Client: A tyrosine stands out at this site, on a helix between an isoleucine and a glutamine. It belongs to a HigA family addiction module antitoxin from Xanthocytophaga, possibly a single domain of it.

The target sequence is: MQKMTIHPGLIIKSYLTQGQISSSFAAQKMGMHASQFCDILNGKRDLNSRVALLLEQEFGYSARELMHLQAEYDLEKERSLLTKQGLLP

My starting minibinder, 93 residues long, is: MRDLAEALREVRELARRDPEAAIHLHFRHLQEITEEEERGEEFSPEYQENVDFLLAMAAAYYRAYMAGDPEGLRAFQALYREGLRRAPRMERQ

A model of the two together, with the target as the first chain:
Amino acid sequence: MQKMTIHPGLIIKSYLTQGQISSSFAAQKMGMHASQFCDILNGKRDLNSRVALLLEQEFGYSARELMHLQAEYDLEKERSLLTKQGLLP
Amino acid sequence: MRDLAEALREVRELARRDPEAAIHLHFRHLQEITEEEERGEEFSPEYQENVDFLLAMAAAYYRAYMAGDPEGLRAFQALYREGLRRAPRMERQ
């Protein structure tokens, strides 16, 4: 089965919801602004390695897996754009 | 305002024909709901509870899928059937 391309923010939001953790509480634990964290959860801001490591430290979510999701999301988005521009098949 | 029961039925019907597309549709519905919440749309407590259930279903499936379970698609479809049986309040009146 091929790997799905999902912004990691939705996966993080799903994990927090399963654990009954609000996004504002999570942002507070991570020492970051709730609006910035919510932008990541909603796919408006890229997940970076700093945030991924804080998520792993505070909640145990694999930073490696989350960063792989971000990279796959970025590649598929860019591949689609380059294909439409005729720069890739 | 989104009819969550209809969204679940749509995904379930698609899963019978194309299980991989159904997983994508499920996550697409969740992304759209997240965008509605970000825009400041008010969710009733009952609607929010149902959205939380759909998010928890997605998390459970994704972890099963990442653990390399070859039955992941069947597990996803089974979770959807269970969700529809357990969340009759998702039906619009």

Consultant: That is the target's Y15, and the binder faces the site with its second and third helices. Every structure and binding outcome here comes from computation, and nothing is measured. Each mutant is compared with the current lead, initially your starting design.

Client: If the binder acquires Q31V, which way does binding move?

Consultant: Downward, most likely. Q31, on the second helix, only grazes the target's L10 and N42, yet with valine there is no reliable pose. Such light contacts don't explain the loss, though β-branched valine suits helices poorly.

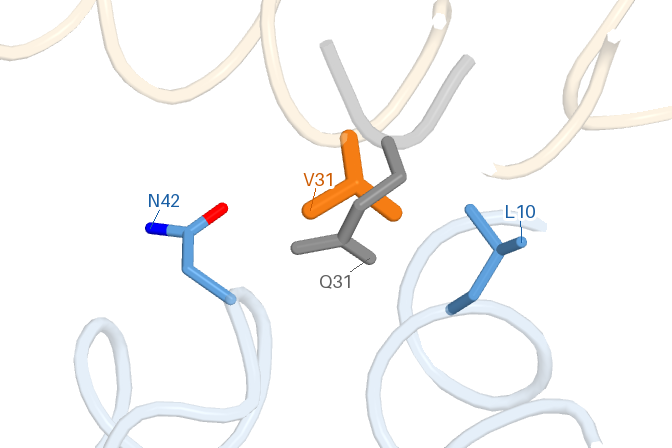
Q31V near target L10 and N42, with the old side chain gray, the new one orange and target residues blue. The close-ups each come from a single predicted structure, whose polar contacts are dashed; some don't hold up in repeat predictions, and the text doesn't count them.

Client: How does Q31E affect the bound state?

Consultant: It is predicted to be destabilised, again without a trustworthy pose. Glutamate keeps glutamine's shape but adds charge, which may be unwelcome beside the target's L10. Both results suggest that a long, neutral side chain fits here.

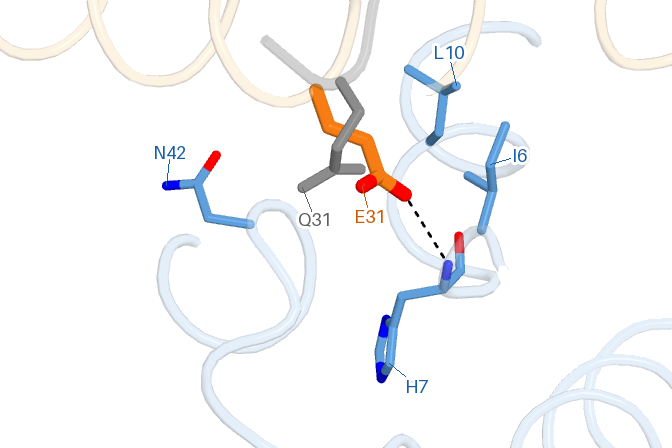
Q31E with target I6, H7, L10 and N42.

Client: What is the expected outcome of D52E?

Consultant: Likely impaired relative to the current lead. D52, on the third helix, rests against the target's T17. Glutamate carries the same charge farther out, and the placement becomes uncertain. That contact alone doesn't say why.

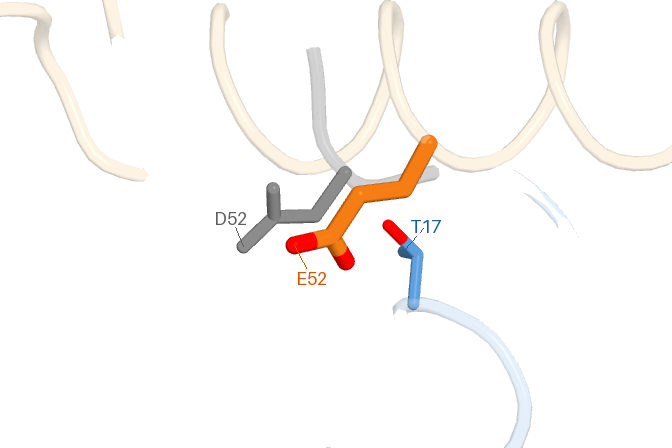
D52E beside target T17.

Client: Should I expect F27I to leave binding intact?

Consultant: Expect a change for the worse. The F27 ring, on the second helix, lies against the target's M4, I6, L10 and I11. Isoleucine gives no dependable pose, so this hydrophobic patch probably needs a broad ring as well as a nonpolar surface.

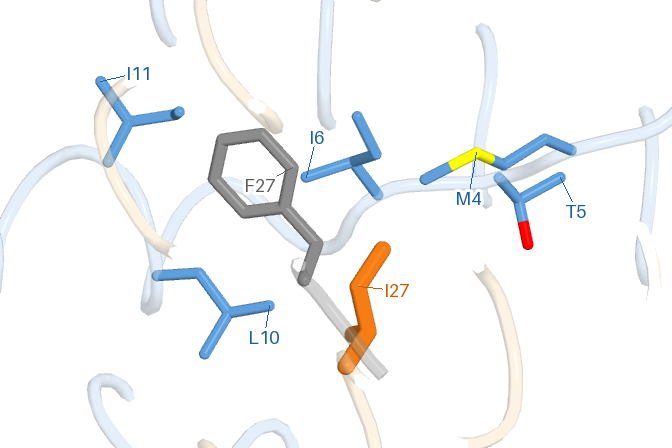
F27I among target M4, T5, I6, L10 and I11.

Client: Suppose the current lead gains L30Y. Where does binding go?

Consultant: Probably down. L30, a turn beyond F27, touches the target's L10, and the tyrosine mutant has no settled position on the target. A larger ring with a polar tip may crowd that spot.

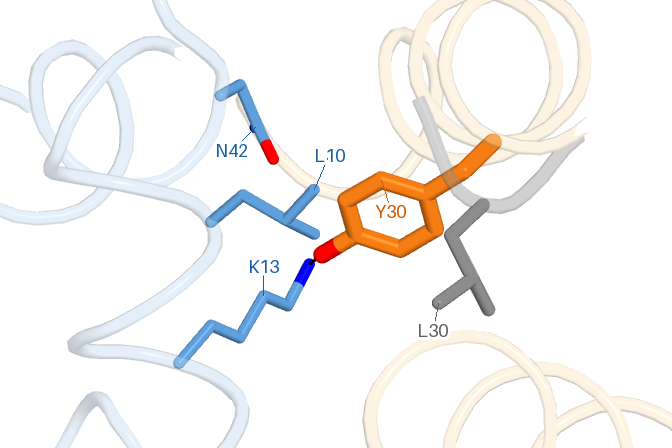
L30Y near target L10, K13 and N42.

Client: What does L55W do to the bound state?

Consultant: It is strongly stabilised in the prediction, and this mutant becomes the current lead. L55, on the third helix, lies along the target's K13, S14 and T17. Tryptophan keeps those and reaches L10, plausibly covering more of that helix face.

Its neighbours adjust: binder H24 gains target I6, F27 trades M4 for S14, and Q31 settles onto L10. Binder L30 lets go of L10, and E38 stops resting on N42.

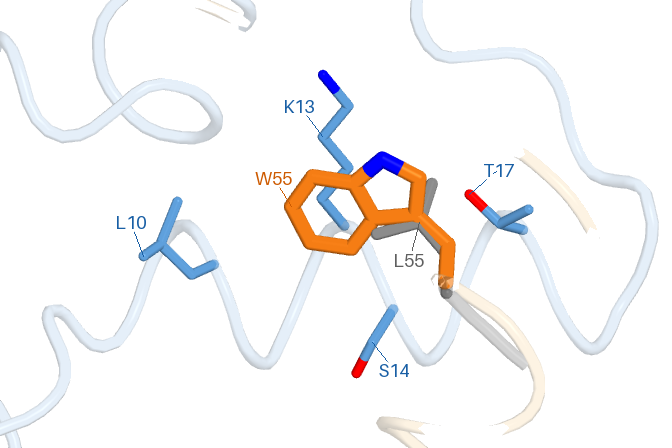
L55W against target L10, K13, S14 and T17.

Client: With W55 in place, what outcome is expected for F27N?

Consultant: Likely severely impaired. F27 now covers the target's I6, L10, I11 and S14, and asparagine leaves no credible pose. A small polar amide presumably cannot replace the ring on this largely oily surface.

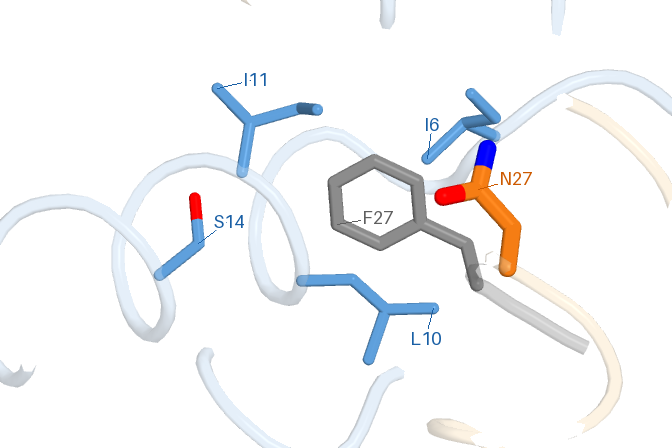
F27N, laid onto the earlier design's pose, with target I6, L10, I11 and S14.

Client: Does A56D leave binding intact, or change it?

Consultant: The prediction is a large change for the worse. A56, next to W55, sits against the target's Q18. With aspartate the complex has no reliable arrangement, perhaps because the helices approach too closely for anything bigger than a methyl group.

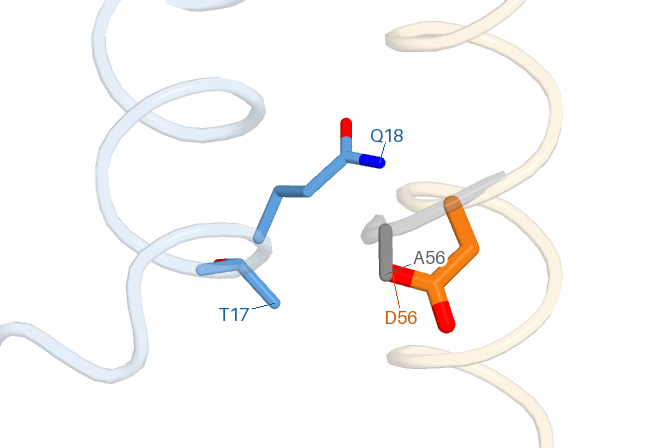
A56D beside target T17 and Q18.

Client: Which direction would M66D take binding?

Consultant: Downward, by the prediction. M66, farther along the third helix, just brushes the target's E65. Aspartate puts a negative charge near that glutamate, so repulsion is the likely cost.

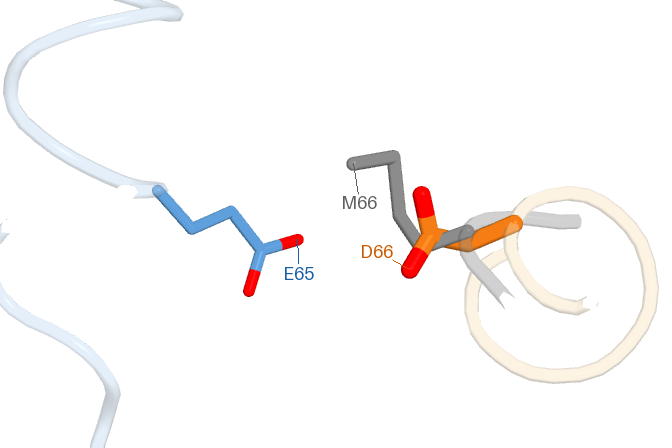
M66D next to target E65.

Client: How do H24N, F27L, D52N and A59L together affect the bound state?

Consultant: It is modelled as greatly destabilised, with no convincing pose. In the current lead, H24 meets target M4 and I6, F27 covers the hydrophobic patch, D52 touches T17, and A59 nestles against S14, Y15 and Q18. Losing the ring fits the earlier F27 results, but the blame can't be separated.

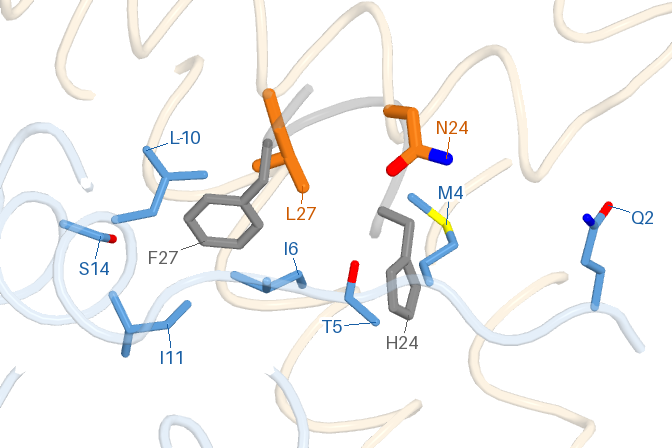
F27L and H24N near target M4, I6, L10, I11 and S14.

Client: What is the expected outcome of H24Q, T34V and L79Y?

Consultant: Likely improved, and all three go into the current lead. Q24 keeps histidine's contact with target I6 but drops M4. V34 rests on target N42 as threonine does, with a methyl replacing the hydroxyl. Position 79, on the fourth helix, has no lasting target contact with either side chain. These contacts don't explain the gain, and no change can take sole credit.

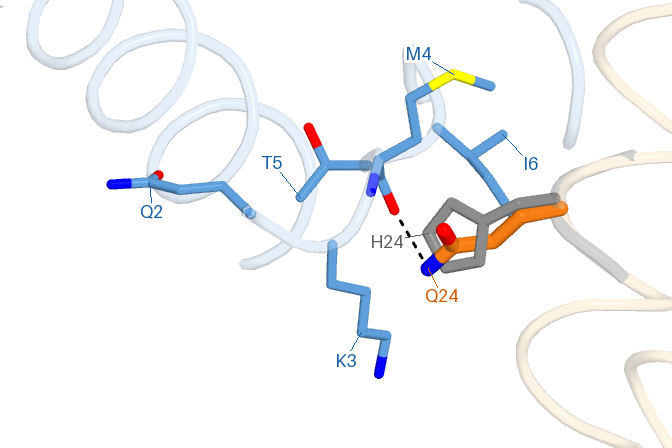
H24Q beside target residues Q2 through I6.

Client: Should I expect Y62D to leave binding intact?

Consultant: No, expect it to be much worse. Y62, on the third helix, lies against the target's I11 and Y15 and hydrogen-bonds to E65. Aspartate yields no dependable pose, presumably because it removes both ring and hydrogen-bond donor while adding negative charge near E65.

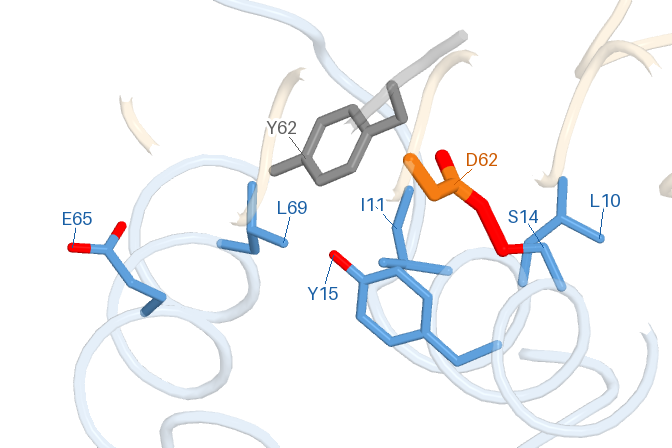
Y62D with target I11, Y15, E65 and L69.

Client: If the current lead acquires Q24I, E37Y, A59L and M66H, where does binding move?

Consultant: Sharply downward, most likely, and the docking becomes uncertain. Beforehand, Q24 touches target I6, while E37 and M66 only skim K13 and E65. A59 sits snugly against S14, Y15 and Q18, so leucine might crowd them, but A59L only ever appears alongside other changes.

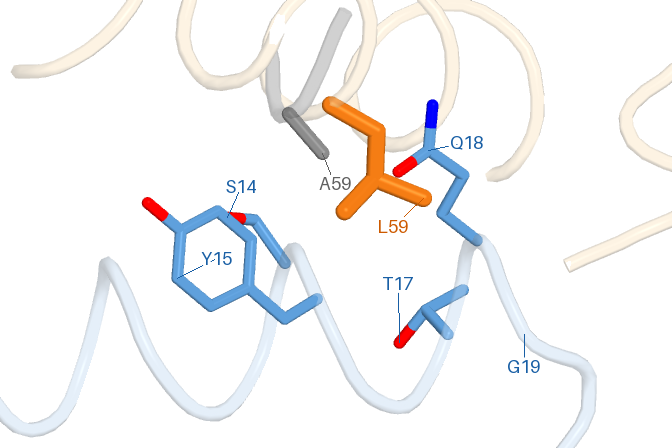
A59L, laid onto the earlier design's pose, with target S14, Y15, T17 and Q18.

Client: What do H26L, A59G, Y61L and A67L do to the bound state?

Consultant: It is predicted to be stabilised, so the current lead takes all four. G59 only grazes target S14, Y15 and Q18, where alanine presses against them. L67 reaches target E65, which A67 does not. Binder positions 26 and 61 make no lasting target contact before or after.

Elsewhere, binder A56 gains target T17, the backbone of A60 hydrogen-bonds to Q18, and Y79 meets Q18 too, while Q24 leaves I6. Removing the methyl at 59 may let the helices draw closer, though this mutant doesn't isolate that effect.

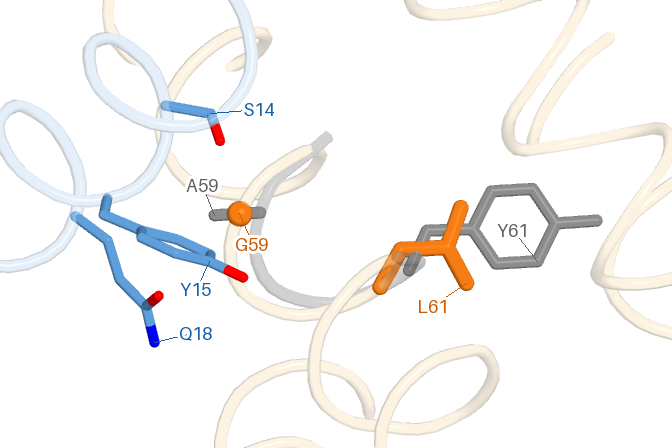
A59G and Y61L with target S14, Y15 and Q18.

Client: What outcome is expected for A56H?

Consultant: Likely far weaker than the current lead. Alanine touches target T17 and Q18, but histidine keeps only Q18. Binder A60 loses its backbone bond to Q18, Y79 leaves Q18, and Y62 leaves Y15, although E38 rests on N42 again. As with aspartate, the extra bulk seems to wedge the helices apart.

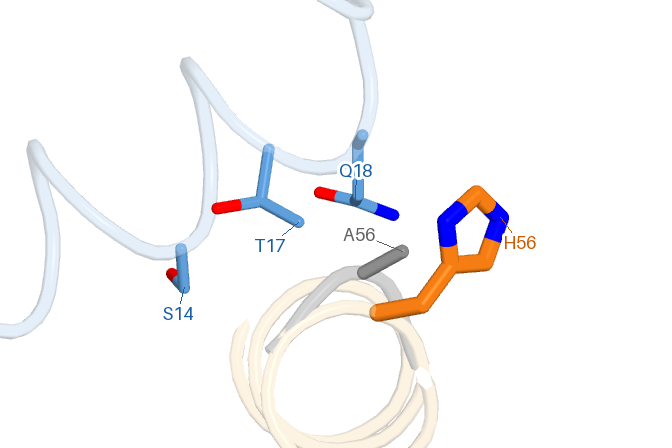
A56H against target S14, T17 and Q18.

Client: Do R28Y, G59W, A60K and A75S leave binding intact?

Consultant: They are expected to change it for the worse. W59 spreads over the target's I11, S14, Y15, Q18 and Y61, and binder M66 gains M4. But K60 only brushes Q18, without the backbone bond, Y28 gives up arginine's contact with M4, and S75 loses a faint touch on Q18.

Binder Q24 also loses a hydrogen bond to the M4 backbone, A56 leaves T17, and Y62 leaves Y15. The big ring may displace better contacts than it makes, but its share is unknown.

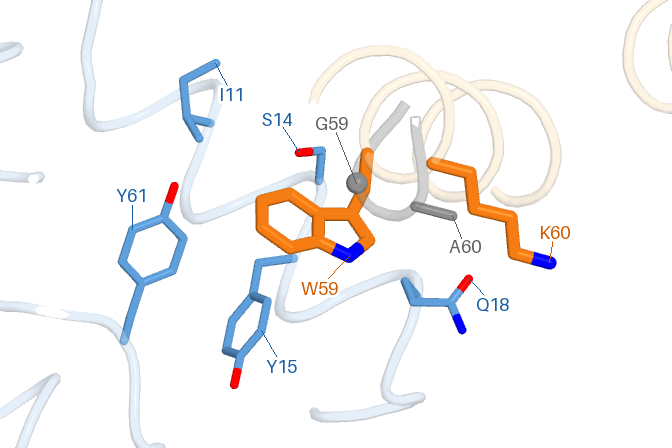
G59W and A60K with target I11, S14, Y15, Q18 and Y61.

Client: Which way does binding move with A21G, E38R and D52L?

Consultant: Downward, most likely. E38, on the second helix, hydrogen-bonds to target N42 and forms a salt bridge with K44, and arginine keeps neither. G21 loses a light touch on target M1, while L52 sits more firmly on T17 than aspartate does. Reversing the charge opposite a lysine is the natural suspect, though it isn't tested alone.

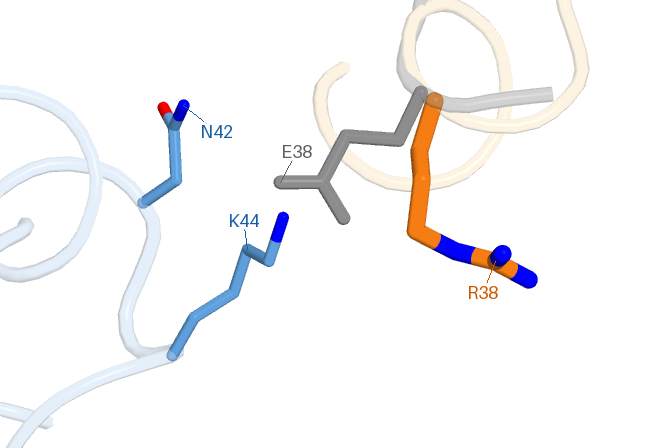
E38R near target N42 and K44.

Client: Which design comes out best overall?

Consultant: The one carrying H24Q, H26L, T34V, L55W, A59G, Y61L, A67L and L79Y. It is predicted to bind far better than the start, with a confidently modelled interface.

Its sequence is: MRDLAEALREVRELARRDPEAAIQLLFRHLQEIVEEEERGEEFSPEYQENVDFLWAMAGALYRAYMLGDPEGLRAFQAYYREGLRRAPRMERQ

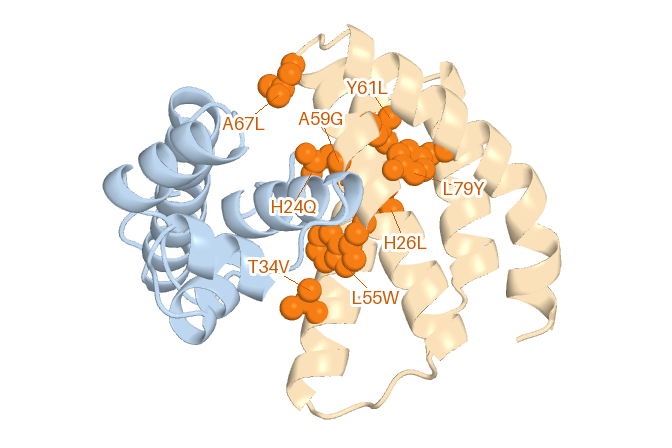
The whole final complex, with the target pale blue, the binder pale orange and side chains that differ from the start as orange spheres.

Client: So what does this target want from a binder?

Consultant: The predictions favor aromatic rings along the target's L10 to Q18 helix: binder F27 on I6, L10, I11 and S14, W55 on L10, K13, S14 and T17, and Y62 on I11 and Y15. Between the rings they favor small residues, alanine at 56 and, less certainly, glycine at 59, where target Q18 bonds to the binder's A60 backbone and R63.

Around that core, the best model has binder Q24 bonded to the M4 backbone, neutral Q31 on L10, and acidic E38 paired with N42 and K44. The predictions disfavor replacing the ring at 27 with a smaller side chain, enlarging 56, tyrosine at 30, glutamate at 52, and acids at 62 or 66 near the target's E65.